# Shaping a minibinder against a Maritimibacter protein

A leucine sits just past a glycine-proline turn, in a short stretch bracketed by cysteines. It marks one edge of the site explored here on a DUF2147 domain-containing protein from Maritimibacter.

The target: MNTHFLKPLATVAALALSGGAAHADTGLSGTWRTATYNGDYAFVRFGPCSGKICGVVTRTFGPDGEIEGGSLGKTIVINMEPVGGGQFEGGRIRRPDTGQSAPLKLKVNGGTMTVSACLGPLCRNETWNRVQ

The starting design, a helical minibinder of 91 residues: QKKLFFEAFFEFLEEMAREALEFLKKLLEKLEGEEDSEVIVNDFEEFLDKFAENYTDEQKEELKKMYKSMNKEERKEYIKQMIKMLEEFLQ

A model of the two together, with the target as the first chain:
Amino acid sequence: MNTHFLKPLATVAALALSGGAAHADTGLSGTWRTATYNGDYAFVRFGPCSGKICGVVTRTFGPDGEIEGGSLGKTIVINMEPVGGGQFEGGRIRRPDTGQSAPLKLKVNGGTMTVSACLGPLCRNETWNRVQ
Amino acid sequence: QKKLFFEAFFEFLEEMAREALEFLKKLLEKLEGEEDSEVIVNDFEEFLDKFAENYTDEQKEELKKMYKSMNKEERKEYIKQMIKMLEEFLQ
Repeated sequence: MNTHFLKPLATVAALALSGGAAHADTGLSGTWRTATYNGDYAFVRFGPCSGKICGVVTRTFGPDGEIEGGSLGKTIVINMEPVGGGQFEGGRIRRPDTGQSAPLKLKVNGGTMTVSACLGPLCRNETWNRVQ
Repeated sequence: QKKLFFEAFFEFLEEMAREALEFLKKLLEKLEGEEDSEVIVNDFEEFLDKFAENYTDEQKEELKKMYKSMNKEERKEYIKQMIKMLEEFLQ
């Protein structure tokens, strides 16, 4: 008994896959050390969140070493999307204690990242360094 | 368990926003008054030079051209929208 089923014509529904080939642009993924403010800094891990990229504070440090800072475990970067050339846009940086936020642009260049919080043409830039 | 990292970052943004806001409010006053169009355009160019440091020269030139092509009412509305954005951030 033969049960060969031929596929009908290759009516190629190469449907545009909705996955947008997020490629998991790994240039941003991983852990980054923030700039230092009054001896304080943090490690921020970037990874997938709801189809975009978010950053979560994984370790916090004061002048005398690692601490349990108030931002520990908080998501401080949300909704980043790759736009090519190591650049990410569309998201925001957020203060976890007040909810104040600003639009954010990120540019990854190997082991460094330019972090730009912008209010229209006004931008505050800083550099974060890759930890892993 | 004190954390200051994000406060300093946002304090710098707030300082920049307050300075830009003062500049734009003065520019808006000139736009609502009888100031010469050349003075208004020069002030907008000065604003971009002071506050738009992440813009390329080409991007700044595009904005300058766009602003120059606006009529007086369009220029007022453009400045008002920037002021609104900055005020919302500072609240």

Every structure and binding effect described here is computed, not measured.

That leucine is the target's Leu122. Beside it, strands and loops present a mix of hydrophobic, polar and charged side chains. Each round mutates the binder and is compared with the current lead, the best design up to that point.

1. With L86F, would the binder hold the target more firmly? Prediction: no, about as firmly as before. Leu86, in the binder's fourth helix, rests against the target's Leu119. Phenylalanine keeps that contact and also reaches Leu122, so the patch appears to have room for a ring without rewarding it. The starting design stays in the lead.

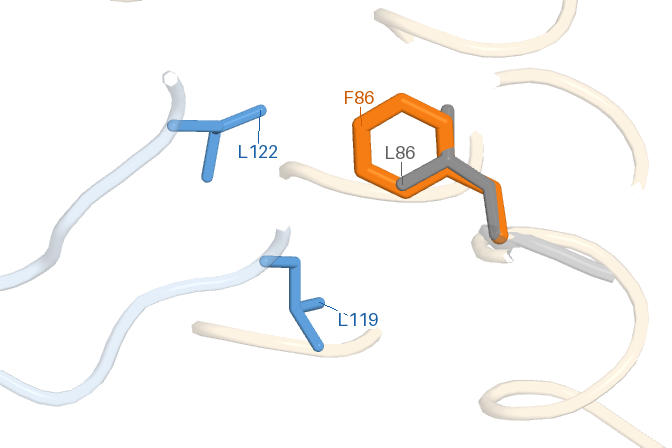
L86F beside the target's Leu119 and Leu122, with the old side chain in gray, the new one in orange and target residues in blue. Here and below, any dashes link polar atoms that lie close in one sampled model; the discussion ignores those that don't recur across predictions.

2. Suppose we swap in Q1H and A8H. Is that an upgrade for binding? Prediction: no, more of a wash. The binder's first residue has no lasting contact as either glutamine or histidine. At position 8, in the first helix, histidine leans on the target's Tyr37 just as alanine does. Neither is kept.

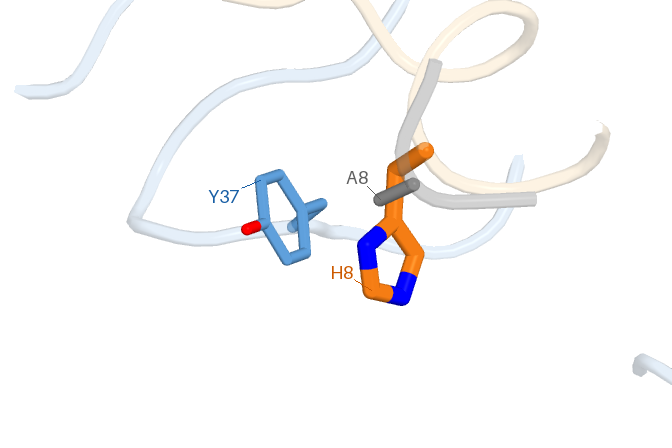
A8H next to the target's Tyr37.

3. Do F5N, F10Y, N54A and M85Y together affect binding? Prediction: they seem to, and binding weakens sharply. The variant cannot be placed reliably on the target, so only the old contacts can be read. The binder's Phe5 lies on Thr34 and Tyr37, Phe10 on the stretch from Ile93 to Ser101, and Met85 on Leu119 and Gly120, while its Asn54 hydrogen-bonds to Ser116 and Asn125. With all these disturbed at once, no single mutation can be blamed.

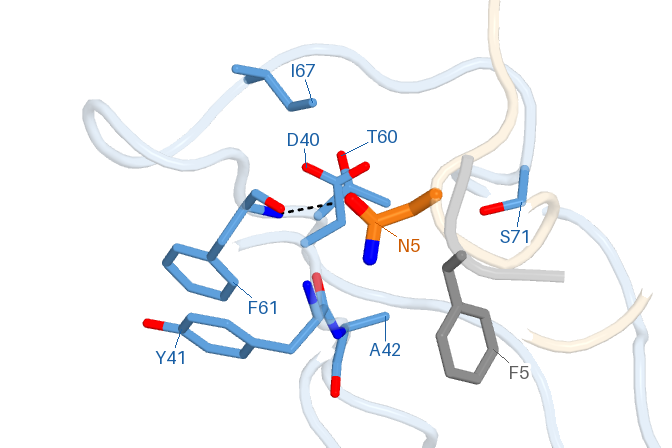
F5N, with target residues including Asp40, Tyr41, Ala42 and Ser71.

4. Does combining L13T, F47S, Y55N and F89L strengthen or weaken binding? Prediction: neither; it stays about the same. The binder shifts its pose. Its residue 13 moves from the target's Ala117 to Leu119, Ser47 lets go of Pro121 and Leu122, and Leu89 retains only Leu119. Its Asn55, formerly a tyrosine against Pro121, hydrogen-bonds to the backbone of Pro121 and Cys123. The new contacts may offset the lost ones, and the lead is unchanged.

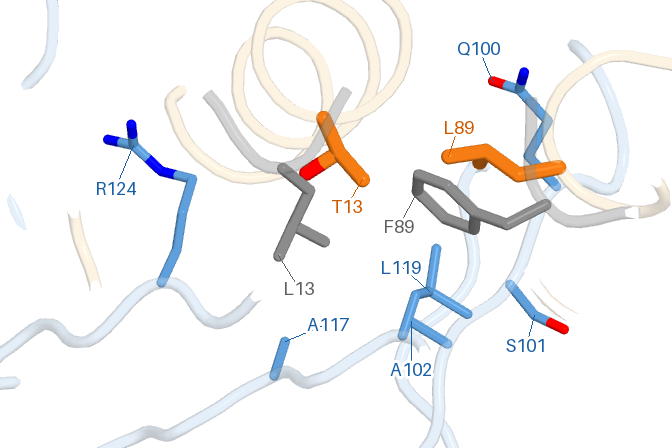
F89L and L13T, with target residues including Gln100, Ala117 and Leu119.

5. Do F5M, F6I, F9L and L13S make this a weaker binder? Prediction: yes, much weaker. The binder's Met5 and Ile6, in its opening loop, find partly different partners from the rings they replace. In its first helix, Leu9 gives up the target's Tyr37 and Ile93, and Ser13 no longer holds Ala117. Stripping so much hydrophobic bulk from one face is a plausible cause, though the individual shares are unknown.

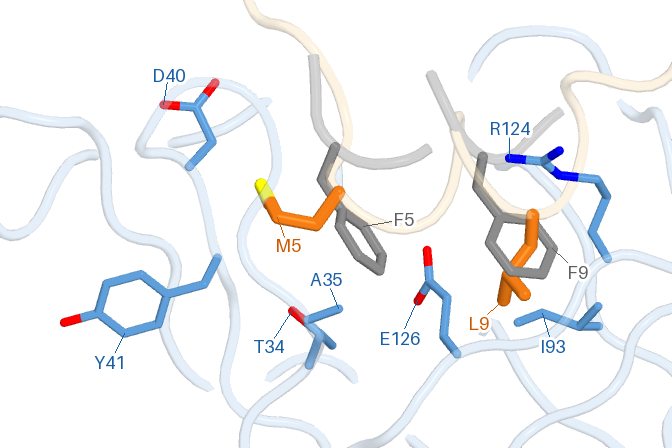
F5M and F9L, with target residues including Thr34, Tyr41, Ile93 and Arg124.

6. With F9L alone, would the binder grip more firmly? Prediction: yes, more firmly. Leucine keeps the target's Tyr37, Ala117 and Arg124 while releasing Ile93 and Glu126. Elsewhere, the binder's Lys2 gains a salt bridge to Glu68 and its Lys3 a backbone hydrogen bond to Gly70, although its Glu7 loses the salt bridge to Arg95. The smaller side chain may let the binder's tip settle better. F9L enters the current lead, and it is unlikely to explain round 5 by itself.

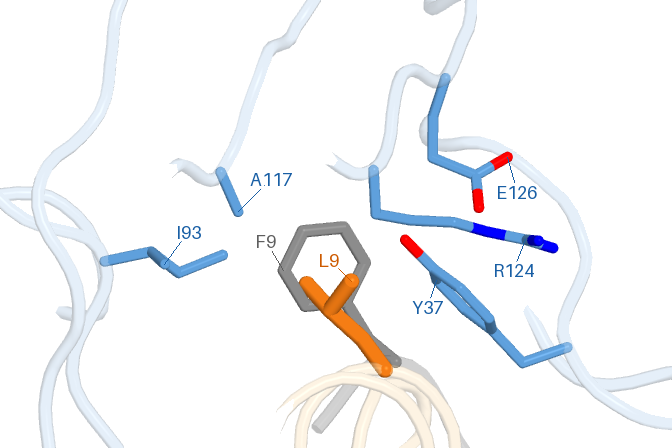
F9L among the target's Tyr37, Ile93, Ala117, Arg124 and Glu126.

7. Suppose M16L goes in next. Is that an upgrade? Prediction: yes, an upgrade. Both side chains, on the binder's first helix, meet the target's Leu122. Leucine is branched and less flexible than methionine, and may fit that hydrophobic neighbor more snugly. The binder's Leu9 also picks up Ile93, and its Phe47 picks up Pro121. M16L is carried forward.

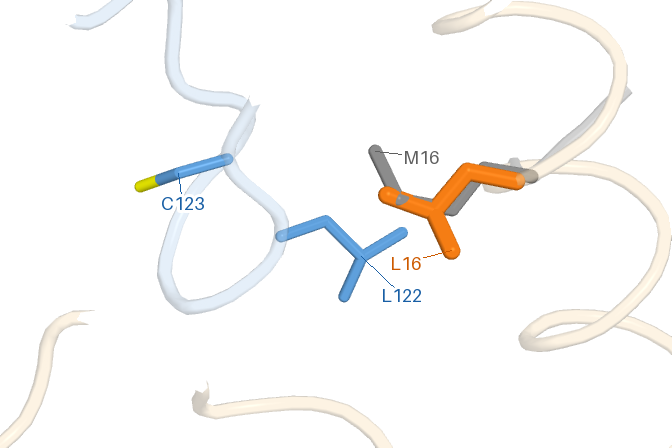
M16L near the target's Leu122 and Cys123.

8. Does the set F5N, L16F, F47L and E53D affect binding? Prediction: it seems to, with a large weakening. In the current lead, the binder's Phe5 spreads across a patch that includes Tyr37, Ser71 and Ile76. Asparagine abandons those, though it hydrogen-bonds to Thr34. The binder's Phe16 adds Cys123, its Leu47 trades Pro121 for Leu122, and its Asp53 makes a backbone hydrogen bond to Asn125. Losing the broad ring at position 5 is a reasonable suspect, but it is not tested alone.

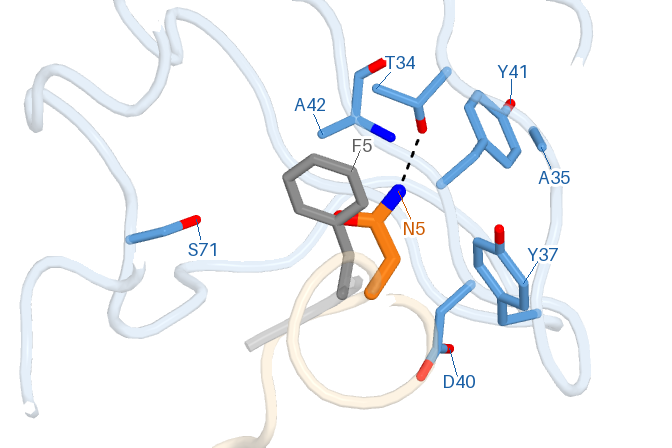
F5N, with target residues including Thr34, Tyr37, Tyr41 and Ala42.

9. Does A8N strengthen or weaken binding? Prediction: neither; it is roughly unchanged. Asparagine sits against the target's Tyr37 as alanine does. Taken with the histidine of round 2, this suggests that the binder's position 8 tolerates polar side chains. The current lead keeps alanine.

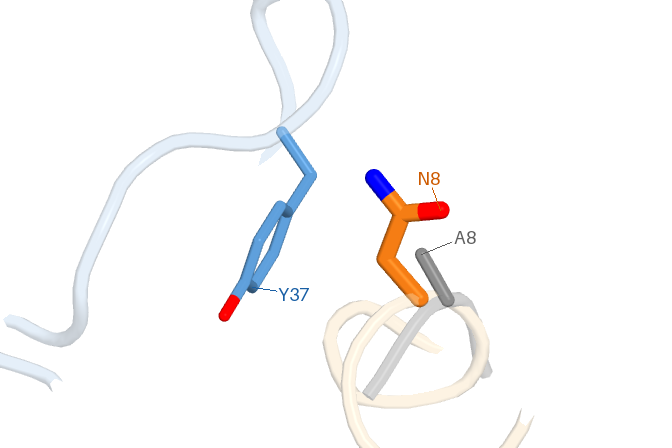
A8N beside the target's Tyr37.

10. Do F12L, L13F, E14I and F47L make the binder weaker? Prediction: yes, far weaker. The binder's Leu12 stays on the target's Arg124 and adds Tyr37, while its Phe13 extends from Ala117 to neighbors including Ala102, Leu119 and Cys123. Its Ile14 cannot make glutamate's hydrogen bond to Gln100, and its Leu47 leaves Pro121. Crowding at position 13 or the missing bond could be responsible. Touching more of the target does not guarantee a better fit.

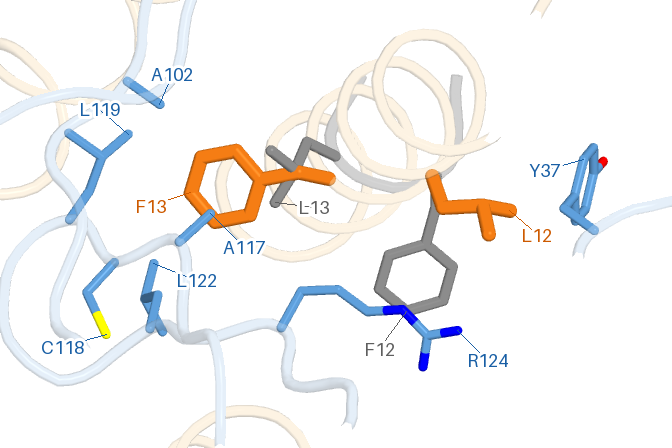
L13F and F12L, with target residues including Tyr37, Ala117, Leu119 and Arg124.

11. With F51M, would the binder hold on more firmly? Prediction: no, less firmly. Methionine, in the binder's second helix, still meets the target's Leu122. However, the binder's Ala20 loses Leu122, and its Leu48 replaces its Phe47 against Pro121. The rigid ring may brace the side chains around this turn better than a flexible chain can, so Phe51 stays.

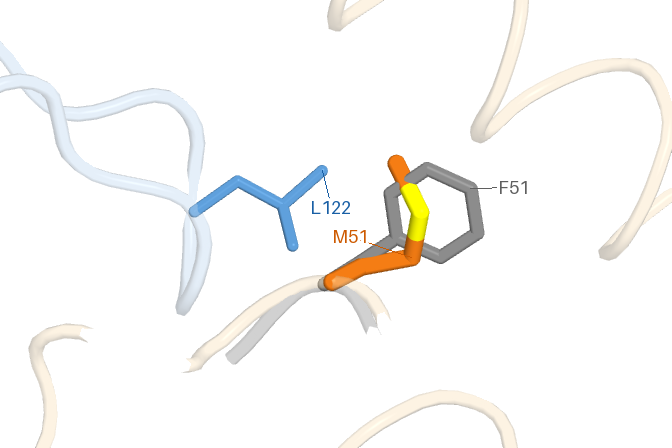
F51M against the target's Leu122.

12. Suppose we swap in F6A and N54Y. Is that an upgrade? Prediction: no, a steep downgrade. The binder's Phe6 nestles among the target's Tyr37, Ile76, Ile93, Arg94 and Arg95, whereas alanine only grazes the edge of that patch. The binder's Tyr54 lies against Cys123 and Asn125 without asparagine's hydrogen bonds. Uncovering the hydrophobic patch probably costs something, though either mutation could contribute.

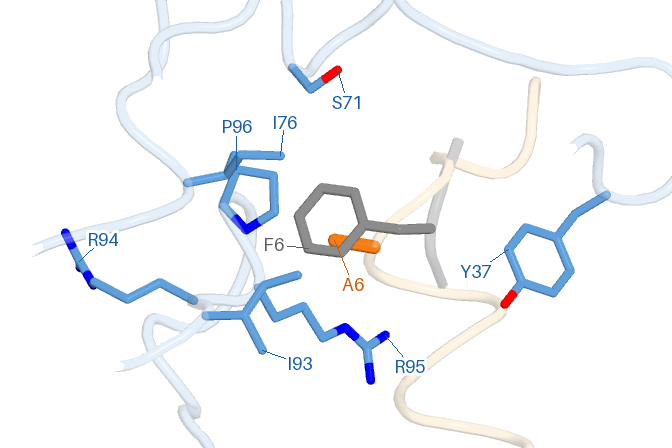
F6A, with target residues including Tyr37, Ile76, Ile93 and Arg95.

13. Does A17V affect binding? Prediction: it doesn't appear to. Alanine, in the binder's first helix, only brushes the target's Leu119 and Leu122, while the larger valine makes proper contact with Leu122. Contacts at the binder's tip also reshuffle, with no net benefit. The mutation is set aside.

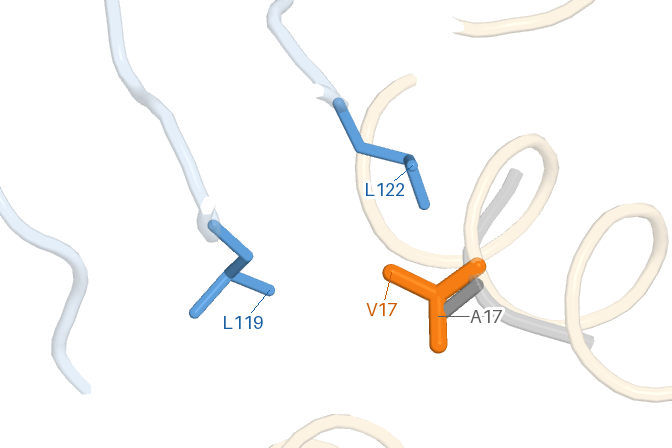
A17V near the target's Leu119 and Leu122.

14. Do E53D and N54E strengthen or weaken binding? Prediction: they strengthen it. Both lie in the loop after the binder's second helix. Residue 53 goes from skimming the target's Pro121 to no stable contact, and Glu54 lies against Cys123 and Asn125 without the old hydrogen bonds. These contacts do not explain the gain, though extra negative charge near the target's Arg124 might help. Both join the current lead.

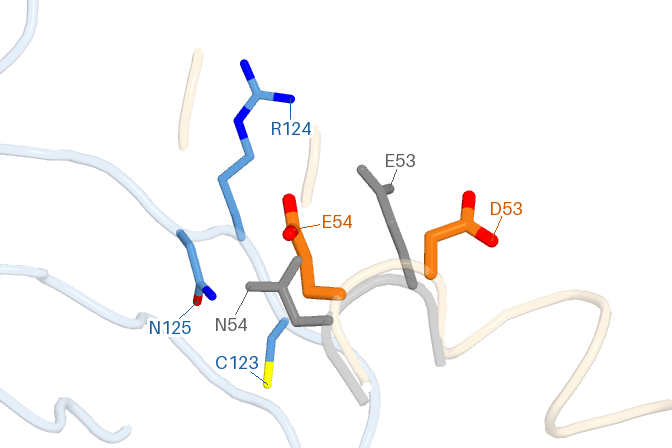
N54E and E53D by the target's Cys123, Arg124 and Asn125, with the old binder overlaid on the new pose.

15. Does Q1N make this a weaker binder? Prediction: not weaker, just equivalent. Glutamine at the binder's very tip hardly reaches the target's Gly70, and the shorter asparagine has no regular partner. As in round 2, this position seems to matter little, and the current lead stands.

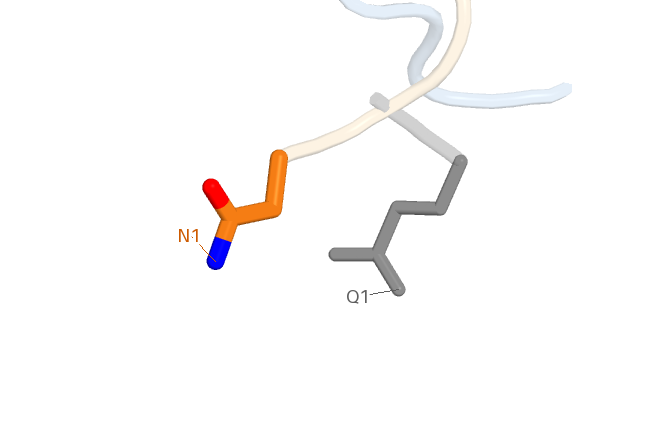
Q1N, with the old binder overlaid on the new pose and no target residue near enough to draw.

16. With Q1M, F6L, A8L and E77D, would the binder hold on more firmly? Prediction: no, much less firmly. The binder's Met1 and Asp77 have no lasting target contacts, and its Leu8 still meets Tyr37. Its Leu6 keeps Ile76, Ile93 and Arg95 but loses Tyr37 and Arg94, and the backbone hydrogen bond to the target's Gly70 disappears. Every replacement of Phe6 so far accompanies a large predicted loss, although always alongside other mutations.

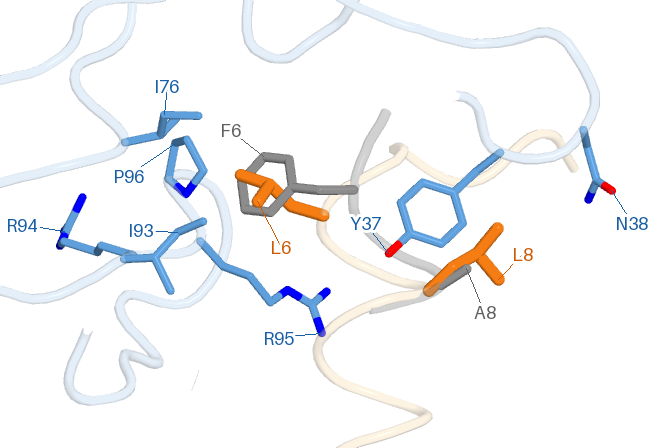
F6L and A8L, with target residues including Tyr37, Ile76, Ile93 and Arg95.

17. Suppose A17V goes into the current lead, which now carries Asp53 and Glu54. Is that an upgrade? Prediction: no, a large downgrade. Valine again reaches the target's Leu122, but now the binder's Phe47 loses Leu122 and its Leu9 loses Tyr37. The mutation is neutral in round 13, so its effect seems to depend on the surroundings, perhaps because the altered loop leaves less room around Leu122. Ala17 stays.

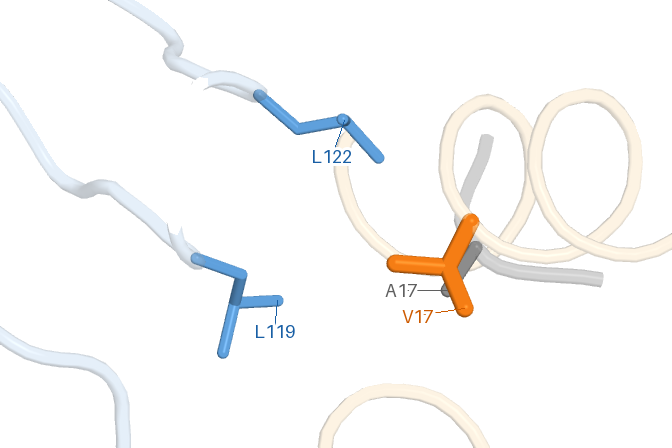
A17V with the target's Leu119 and Leu122.

18. Do A8N, F12E, M82L and M85E affect binding? Prediction: they seem to, and binding improves. The binder's Asn8 keeps the target's Tyr37, and its Glu12 replaces a ring against Arg124, placing a negative charge beside a positive one. In its fourth helix, Leu82 keeps Pro121, while Glu85 keeps Leu119 but loses Gly120. Charge pairing is an appealing explanation, but no Glu12 salt bridge appears, and only A8N has been tried alone, with no clear effect. All four are carried forward.

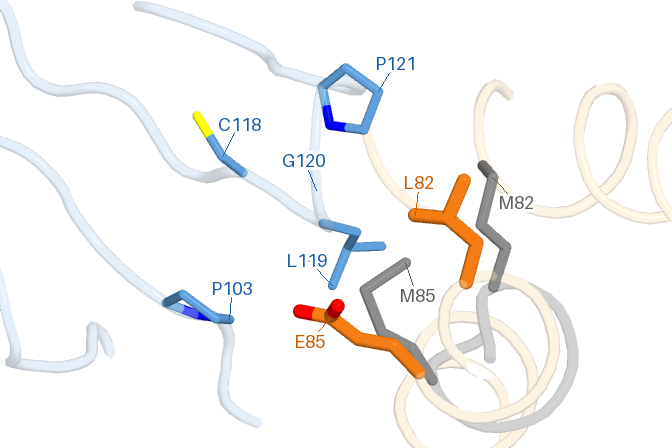
M85E and M82L, with target residues including Leu119, Gly120 and Pro121.

19. Does A52M strengthen or weaken binding? Prediction: it weakens it greatly. Alanine, in the loop after the binder's second helix, touches the target's Pro121, and methionine extends to Leu122 as well. New hydrogen bonds to the target's backbone form nearby, but the binder's Leu48 loses Pro121 and its Leu9 loses Asn125 and Glu126. The longer side chain may wedge into an already filled space, and it is not kept.

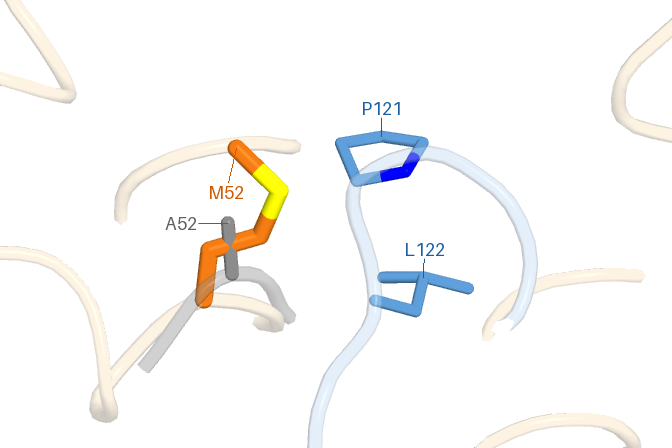
A52M beside the target's Pro121 and Leu122.

The best design overall comes from round 18 and carries A8N, F9L, F12E, M16L, E53D, N54E, M82L and M85E. It is predicted to bind far better than the start, with a confidently modelled interface.

Its sequence: QKKLFFENLFEELEELAREALEFLKKLLEKLEGEEDSEVIVNDFEEFLDKFADEYTDEQKEELKKMYKSMNKEERKEYIKQLIKELEEFLQ

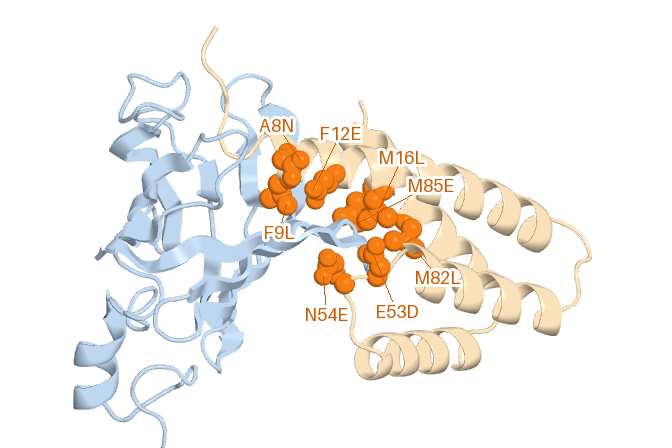
The final complex, with the target in pale blue, the binder in pale orange and side chains that differ from the start as orange spheres.

So what does this target want? The predictions favor a binder with aromatic rings at positions 5, 6 and 10, covering the target's surface around Tyr41, Ile76, Ile93 and Arg95, though that evidence comes from combined mutations. Single mutations favor leucine at binder position 9, against Ala117 and Arg124, and leucine at 16, against Leu122. They also favor keeping the binder's Phe51.

The target's stretch from Leu119 to Leu122 is wrapped by mostly hydrophobic binder residues, including Leu13, Phe47, Leu48, Leu82, Leu86 and Phe89. Acidic residues appear to suit the polar rim: in the final model, the binder's Glu12 and Asp53 meet Arg124, the latter through a salt bridge, its Glu54 hydrogen-bonds to Asn125, and its Glu14 to Gln100.

Binder positions 1 and 8 look forgiving. The predictions argue against giving up the rings at 5 and 6, and against enlarging the alanines at 17 and 52, where extra bulk toward the target's Leu122 brings at best no gain and at worst a large loss.